Student: The target is the addiction module toxin RelE from the DPANN group, and the binder is an antibody Fv.

Target sequence: MKKYKVFRSIGFQEEIAKYDKSIQDRVDKIEDKLVDNPEYGNPLGAKWFRESRFENYRIYFLIYEELDAIYIVAISGKKDQQKTINTIKIFLEFFRDEIEKLVRENSSQDEES

Starting design: VH: EVQLVESGGGLVQPGGSLRLSCAASGFTIENLYMNWVRQAPGKGLEWVGEIETEENGYTTHYAESVKGRFTISRDDSKNSLYLQMNSLKTEDTAVYYCARKGEGGTTFLKQLLDLIPWGQGTTVTVSS VL: DIVMTQTPLSLSVTPGQPASISCKSSQSLLNDDGDTQLNWVLQKPGQSPQRLIYEVSNRFSGVPDRFSGSGSGTDFTLKISRVEAEDVGVYYCMQTDDLWTFGQGTKLEIK

In silico complex, binder last:
């Protein structure tokens, strides 16, 4: 069973920091699930683009199988789902560049420790 | 890098035609409404027209001053926006810019959309 | 068509002093989602337009906090708390509620 490393975009991290601790803890638990099961949640038109729902919120993540990485890129309420999906699709190349850099940096740090 | 780049400007005689292009890089235009704006020498900004997404049937809208003479199109597979200008007049002389419509859904998404600046423009001169 | 009217059309300001630009629309810019579709754009000498403010009062990334927008309905204001030399250029209000319309522009100069 393949394990994935879960990363957060800077924008997602800044946004989630504004939420109550209980919401932040729930996101942490979802991330733990994703390490072992990247297909946790619902697909958004492709297996590599998914959402995980809790309460009235959704977090959105991209699966990069070739990098063994999951990238959490956004959070929204239900009413903003389609706008959020559309914006993520606009920036897929941008997110790809970010995750490649993060994976590279993470590998360098692991070698040092 | 995230950018919009216009091209195809030049010198053309009144009554002539010219086709402008706007190429997007670092992001995709497929889900964005796209606009053309122009600026005549020494004048203010003037909206030229807008094209909607495939979801909305690629519907176009034009300023009255260009309606019937200009046609906006897009090719999402080439990540490009176009302006076909026919029956050009001297008053069409301007720098032409392309720009996205400026809506976002959340604070985070707003920051992403902020990365998409106006293009640098391409100059059209209509003169005998 | 929505008409956007800016005042003043020209403004000469001593560095460090405040500046204020007014913009009036011919109709309300409030959309069905409750957002007011009024934006501000700056064109510095020899450059393309750049975004400053969206939805009345929100600064785009990289815009200094000395810029602030306010207003509602049909009456809007852009303020610069302390004008700097880099702020020279032409300021446009624009509406995006029903297509796009620009104000006439306000030229800001340092005296």
């Amino acid at each position: 069973m393949k394990k994935y490393k879960v990363f957060r975009s800077i924008g997602f991290q800044e946004e989630i920091a504004k939420y109550d601790k209980s919401i932040q803890d729930r996101v942490d638990k979802i991330e733990d699930k994703l390490v072992d099961n990247p297909e946790y949640g619902n697909p958004l038109g492709a297996k590599w683009f998914r959402e995980s729902r809790f309460e009235n919120y959704r977090i959105y993540f991209l699966i990069y199988e070739e990098l063994d990485a999951i990238y959490i890129v956004a959070i929204s309420g239900k009413k903003d789902q389609q706008k959020t999906i559309n914006t993520i699709k606009i920036f897929l190349e941008f997110f790809r560049d970010e995750i490649e850099k993060l994976v590279r940096e993470n590998s360098s740090q692991d070698e040092e420790s | 890098e995230v950018q919009l780049v216009e091209s195809g400007g030049g010198l053309v005689q009144p009554g002539g035609s010219l086709r402008l292009s706007c190429a997007a890089s670092g992001f995709t235009i497929e889900n964005l409404y796209m606009n053309w704006v122009r600026q005549a020498p020494g004048k203010g900004l003037e909206w030229v027209g807008e094209i909607e997404t495939e979801e909305n049937g690629y519907t176009t809208h034009y300023a009255e001053s260009v309606k019937g003479r200009f046609t906006i199109s897009r090719d999402d597979s080439k990540n490009s926006l176009y302006l076909q200008m026919n029956s050009l007049k001297t008053e069409d002389t301007a720098v032409y810019y392309c720009a996205r419509k400026g809506e976002g859904g959340t604070t985070f998404l707003k920051q992403l959309l902020d990365l998409i600046p106006w293009g640098q423009g391409t100059t059209v001169t209509v003169s005998s | 068509d929505i008409v956007m009217t800016q005042t003043p059309l020209s403004l000469s300001v001593t560095p460090g002093q405040p500046a204020s630009i007014s913009c009036k629309s011919s109709q309300s810019l409030l959309n069905d989602d409750g957002d007011t579709q009024l934006n501000w754009v700056l064109q510095k000498p020899g450059q393309s337009p750049q975004r400053l403010i969206y939805e009345v009062s929100n600064r785009f990334s990289g815009v200094p906090d000395r810029f602030s927008g306010s207003g509602s309905g049909t009456d809007f204001t852009l303020k610069i708390s302390r004008v700097e030399a880099e702020d020279v250029g032409v300021y446009y209000c624009m509406q995006t509620d029903d297509l796009w319309t620009f104000g006439q522009g306000t030229k800001l100069e340092i005296k």

How does this design sit on the target?

Tutor: Every structure and outcome here is computed, with the predicted interface assessed in place of any measurement. Numbering runs sequentially along each chain, without an antibody scheme.

VH makes most of the contacts. In CDR-H1, F27 lies against target I90 and F91, VH N31 against target N86 and I90, and VH L32 against target I90. VH T28 hydrogen-bonds to the backbone of target K89 and I90. From CDR-H3, VH L112, L113, L115 and I116 together cover a hydrophobic helical patch made of target F91, F94 and F95. VH L109 meets target T84 and T87, while VH F108 reaches target G11 and F95. VL D33 adds a salt bridge to target K83.

Student: With that as the baseline, what does VH L112P/L115Y do?

Tutor: It ranks far lower, so the baseline stays. Both leucines lie on target F94, and VH L112 also contacts target F91 and F95. The variant has no reliable placement, so its contacts are unknown. Proline may distort the loop and tyrosine may crowd the patch, but their effects can't be separated.

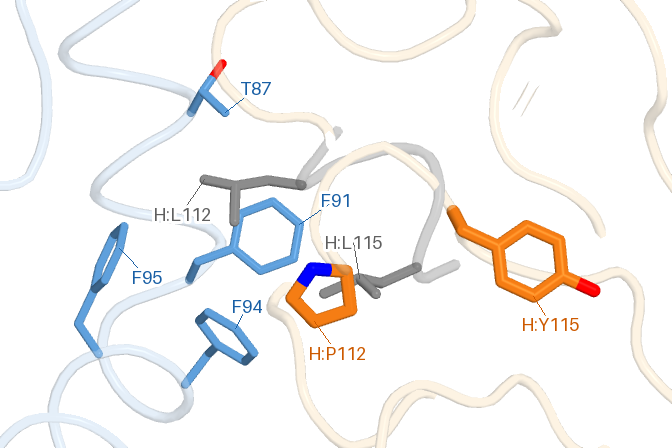
VH L112P/L115Y laid onto the baseline pose, with old side chains in gray, new ones in orange, and target T87, F91, F94 and F95 in blue. The close-ups each come from a single predicted structure, whose polar contacts are dashed; some don't hold up in repeat predictions, and the text doesn't count them.

Student: What about VH F108Y?

Tutor: It ranks about level with the baseline and isn't kept. The ring still meets target G11 but trades target F95 for E15. A hydroxyl plausibly suits that more polar neighbor, so the gain and loss may cancel.

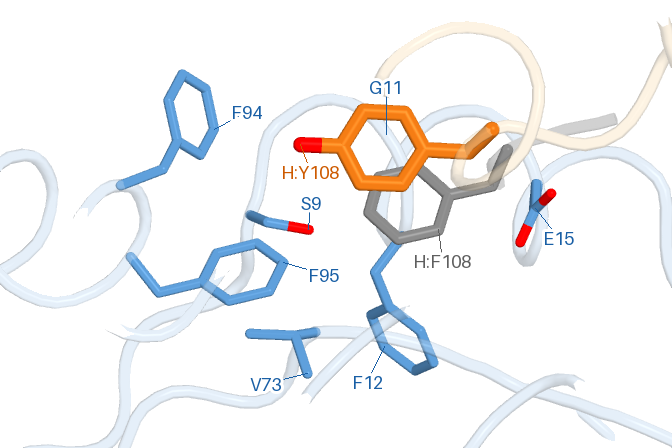
VH F108Y among target residues including G11, E15 and F95.

Student: And VH F27M/L112D?

Tutor: This pair underperforms badly in silico and is set aside. Both original side chains touch target F91, and no dependable pose emerges once they change. Burying aspartate's charge among phenylalanines would be costly, though losing the ring at VH 27 may also matter.

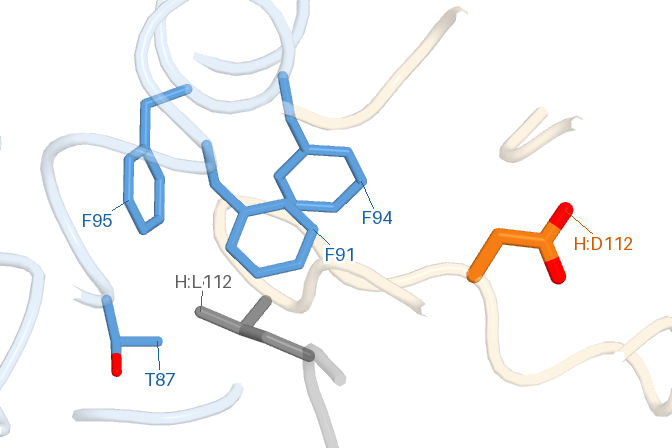
VH L112D superimposed on the baseline pose beside target T87, F91, F94 and F95.

Student: How does VH N31Y fare?

Tutor: It is predicted to boost binding and becomes the baseline. Tyrosine keeps asparagine's contacts with target N86 and I90 and adds target K89. The larger ring probably covers more of the helix, and the long hydrocarbon stem of a lysine is a good surface for it.

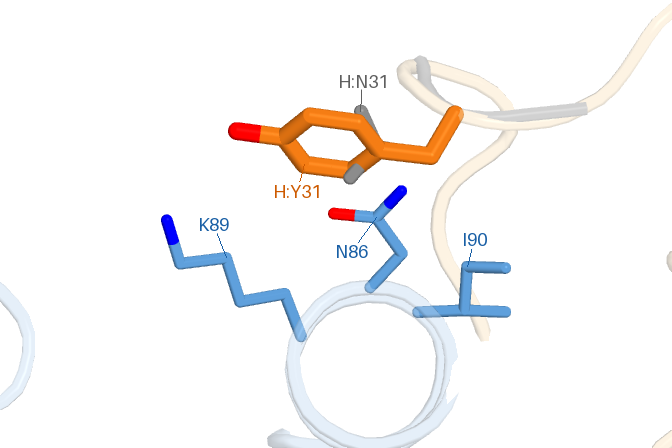
VH N31Y next to target N86, K89 and I90.

Student: What happens with VH L112F?

Tutor: The variant ranks far below the new baseline, so leucine stays. Here leucine nestles against target F91 and F95, whereas the phenylalanine variant can't be placed with confidence. Hydrophobicity alone seems insufficient, and I infer that this spot selects for leucine's size and shape.

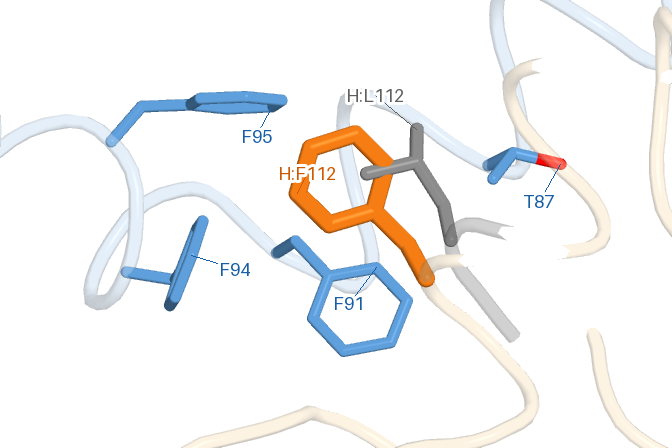
VH L112F with target T87, F91, F94 and F95.

Student: And the same replacement in CDR-H1, VH L32F?

Tutor: It is predicted to diminish binding sharply and is dropped. Leucine rests on target I90, but with phenylalanine the complex has no trustworthy arrangement. The rigid ring may not fit there, or it may disturb the loop itself.

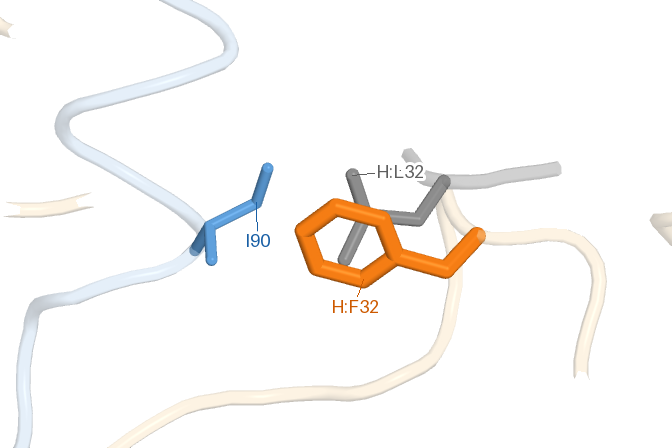
VH L32F beside target I90.

Student: What does VH N56D/F108W give?

Tutor: The ranking hardly moves, and the baseline holds. VH 56, in CDR-H2, has no lasting target contact as either residue. VH F108 contacts just target G11 in this baseline, while tryptophan spreads over target S9, G11, F12, E15, V73 and F95 and hydrogen-bonds to the backbone of that valine. VH L109 also picks up target I88. These contacts don't explain the flat result, and they show that touching more of the target need not raise a design's rank.

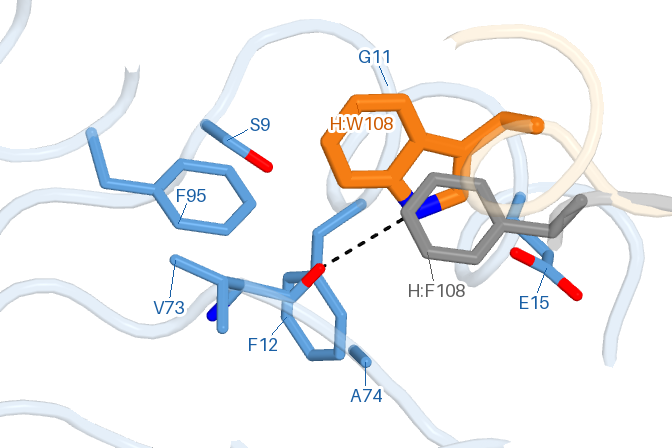
VH F108W amid target S9, G11, F12, E15, V73, A74 and F95.

Student: How about VH F27E?

Tutor: That one underperforms in silico, and phenylalanine is retained. Glutamate still reaches target F91 but loses target I90. The backbone hydrogen bond from VH T28 to target I90 also goes, as does the contact of VH L115 with target F94, although VH F108 regains target F95. A charge on this nonpolar surface appears to unsettle its neighbors too.

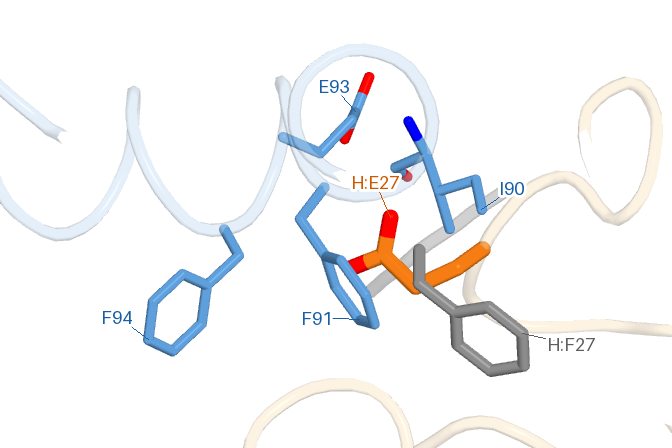
VH F27E facing target I90, F91, E93 and F94.

Student: What is the effect of VH E103P, in CDR-H3?

Tutor: It outperforms the baseline in silico and is carried forward with VH N31Y. Glutamate only grazes target K83, whereas proline settles against target I90, and VH F108 gains target E15. Proline may help by stiffening the loop, by offering a nonpolar surface, or by removing a poorly paired charge.

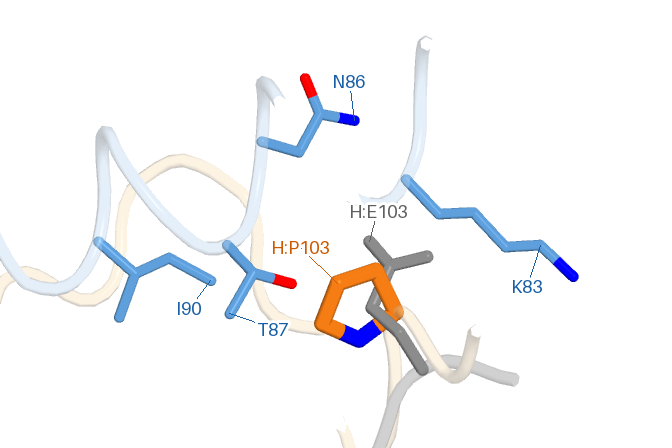
VH E103P near target K83, N86, T87 and I90.

Student: And VH G26I/F108M?

Tutor: The pair ranks higher, and both replacements join the baseline. Glycine at VH 26 merely brushes target E93 and F94. Isoleucine lies against both, and its backbone hydrogen-bonds to that of target F94, which VH framework residue V2 now contacts as well. At VH 108, flexible methionine keeps target E15 and A74, leaves target G11, and adds target F12 and I75. Both sites gain hydrophobic contacts, so this variant alone can't assign the credit.

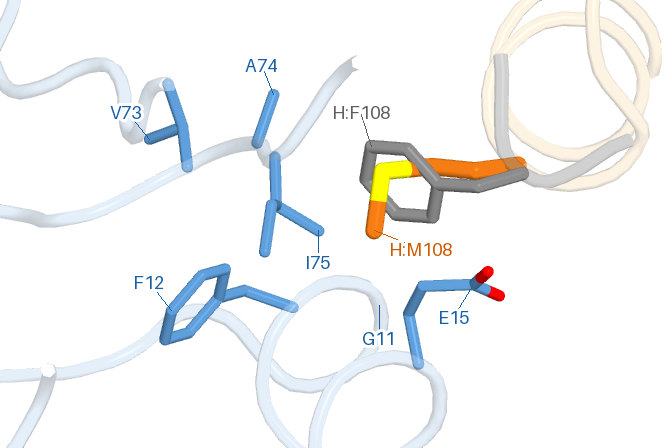
VH F108M with target G11, F12, E15, V73, A74 and I75.

Student: What if VH M108F is combined with VL F60V?

Tutor: Predicted binding is essentially unchanged, and the baseline stands. Phenylalanine at VH 108 returns to target G11 and gives up target F12 and I75. VL 60, in CDR-L2, makes no persistent target contact either way. This suggests that VH G26I supplies much of the previous gain, though the accompanying VL replacement keeps it from being a clean test.

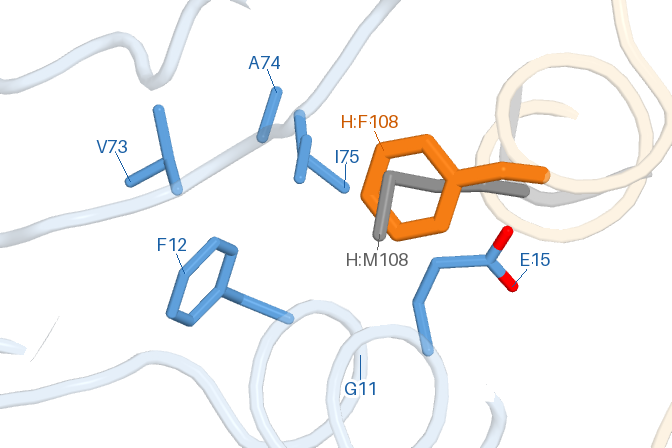
VH M108F alongside target residues including G11, F12, E15, A74 and I75.

Student: How does VH P103D compare?

Tutor: It ranks lower, so proline remains. In this baseline proline only skims target K83 and T87, and aspartate skims just the lysine, so contacts explain little. Both acidic residues tried here trail proline, which points to loop shape or an unhelpful charge more than to direct packing.

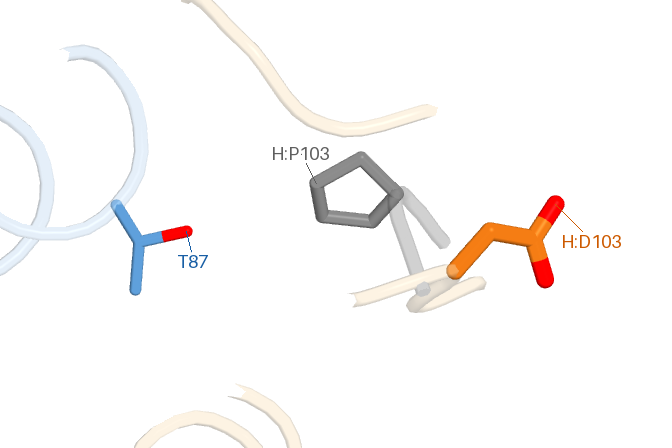
VH P103D near target T87.

Student: What about VH Y31V/L113N?

Tutor: It underperforms by a wide margin in silico and isn't adopted. In the baseline, VH Y31 spans target N86, K89 and I90, and VH L113 sits on target T87 and F91. The variant's pose is too uncertain to read. Valine has less reach, and asparagine brings a polar amide to a largely nonpolar spot, so either or both could be responsible.

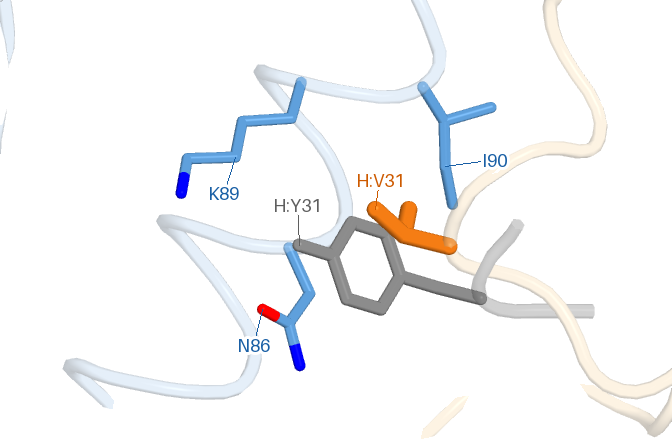
VH Y31V beside target N86, K89 and I90.

Student: And VH T107P?

Tutor: It performs on a par with the baseline in silico, and threonine stays. Neither residue holds a contact with the target, and the loop apparently tolerates proline at this point.

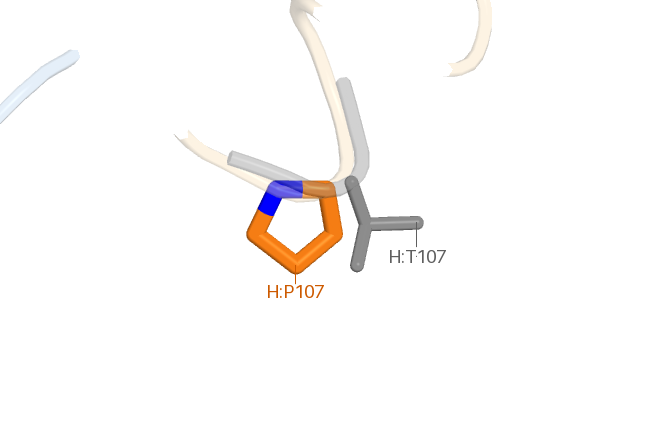
VH T107P, with no target residue near enough to be drawn.

Student: Which design is best overall?

Tutor: The one carrying VH G26I/N31Y/E103P/F108M, with VL unchanged. It ranks far higher than the start, and its interface is predicted with confidence.

Final design: VH: EVQLVESGGGLVQPGGSLRLSCAASIFTIEYLYMNWVRQAPGKGLEWVGEIETEENGYTTHYAESVKGRFTISRDDSKNSLYLQMNSLKTEDTAVYYCARKGPGGTTMLKQLLDLIPWGQGTTVTVSS VL: DIVMTQTPLSLSVTPGQPASISCKSSQSLLNDDGDTQLNWVLQKPGQSPQRLIYEVSNRFSGVPDRFSGSGSGTDFTLKISRVEAEDVGVYYCMQTDDLWTFGQGTKLEIK

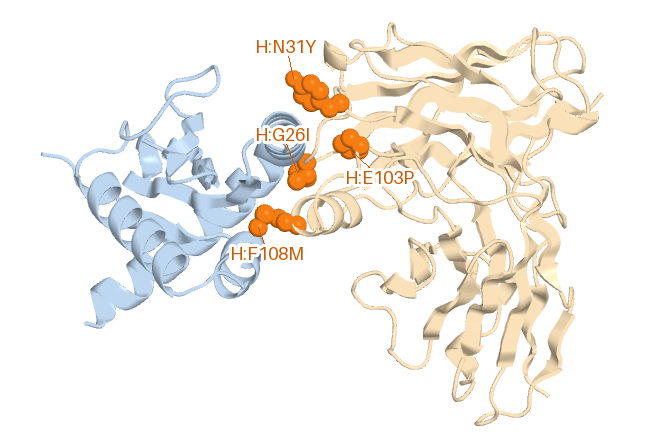
The whole final complex, with the target in pale blue, the binder in pale orange, and the side chains that differ from the start as orange spheres.

Student: So what does this target want from a binder?

Tutor: The predictions favor close-fitting nonpolar cover over the helical surface around target I90, F91 and F94. From CDR-H1, that means isoleucine at VH 26, aromatic rings at VH 27 and 31, and leucine at VH 32, with backbone hydrogen bonds from VH 26 and 28. From CDR-H3, the best design places leucines at VH 112, 113 and 115 and isoleucine at VH 116 around target F91, with VH L109 on target K83, T84 and T87. Proline is preferred to an acidic residue at VH 103. VH 108 seems permissive, accepting methionine or an aromatic side chain.

The predictions disfavor swapping leucine for phenylalanine at VH 32 or 112, and putting a negative charge at VH 27. Less directly, because the evidence comes from paired replacements, they also argue against proline or aspartate at VH 112 and a polar side chain at VH 113.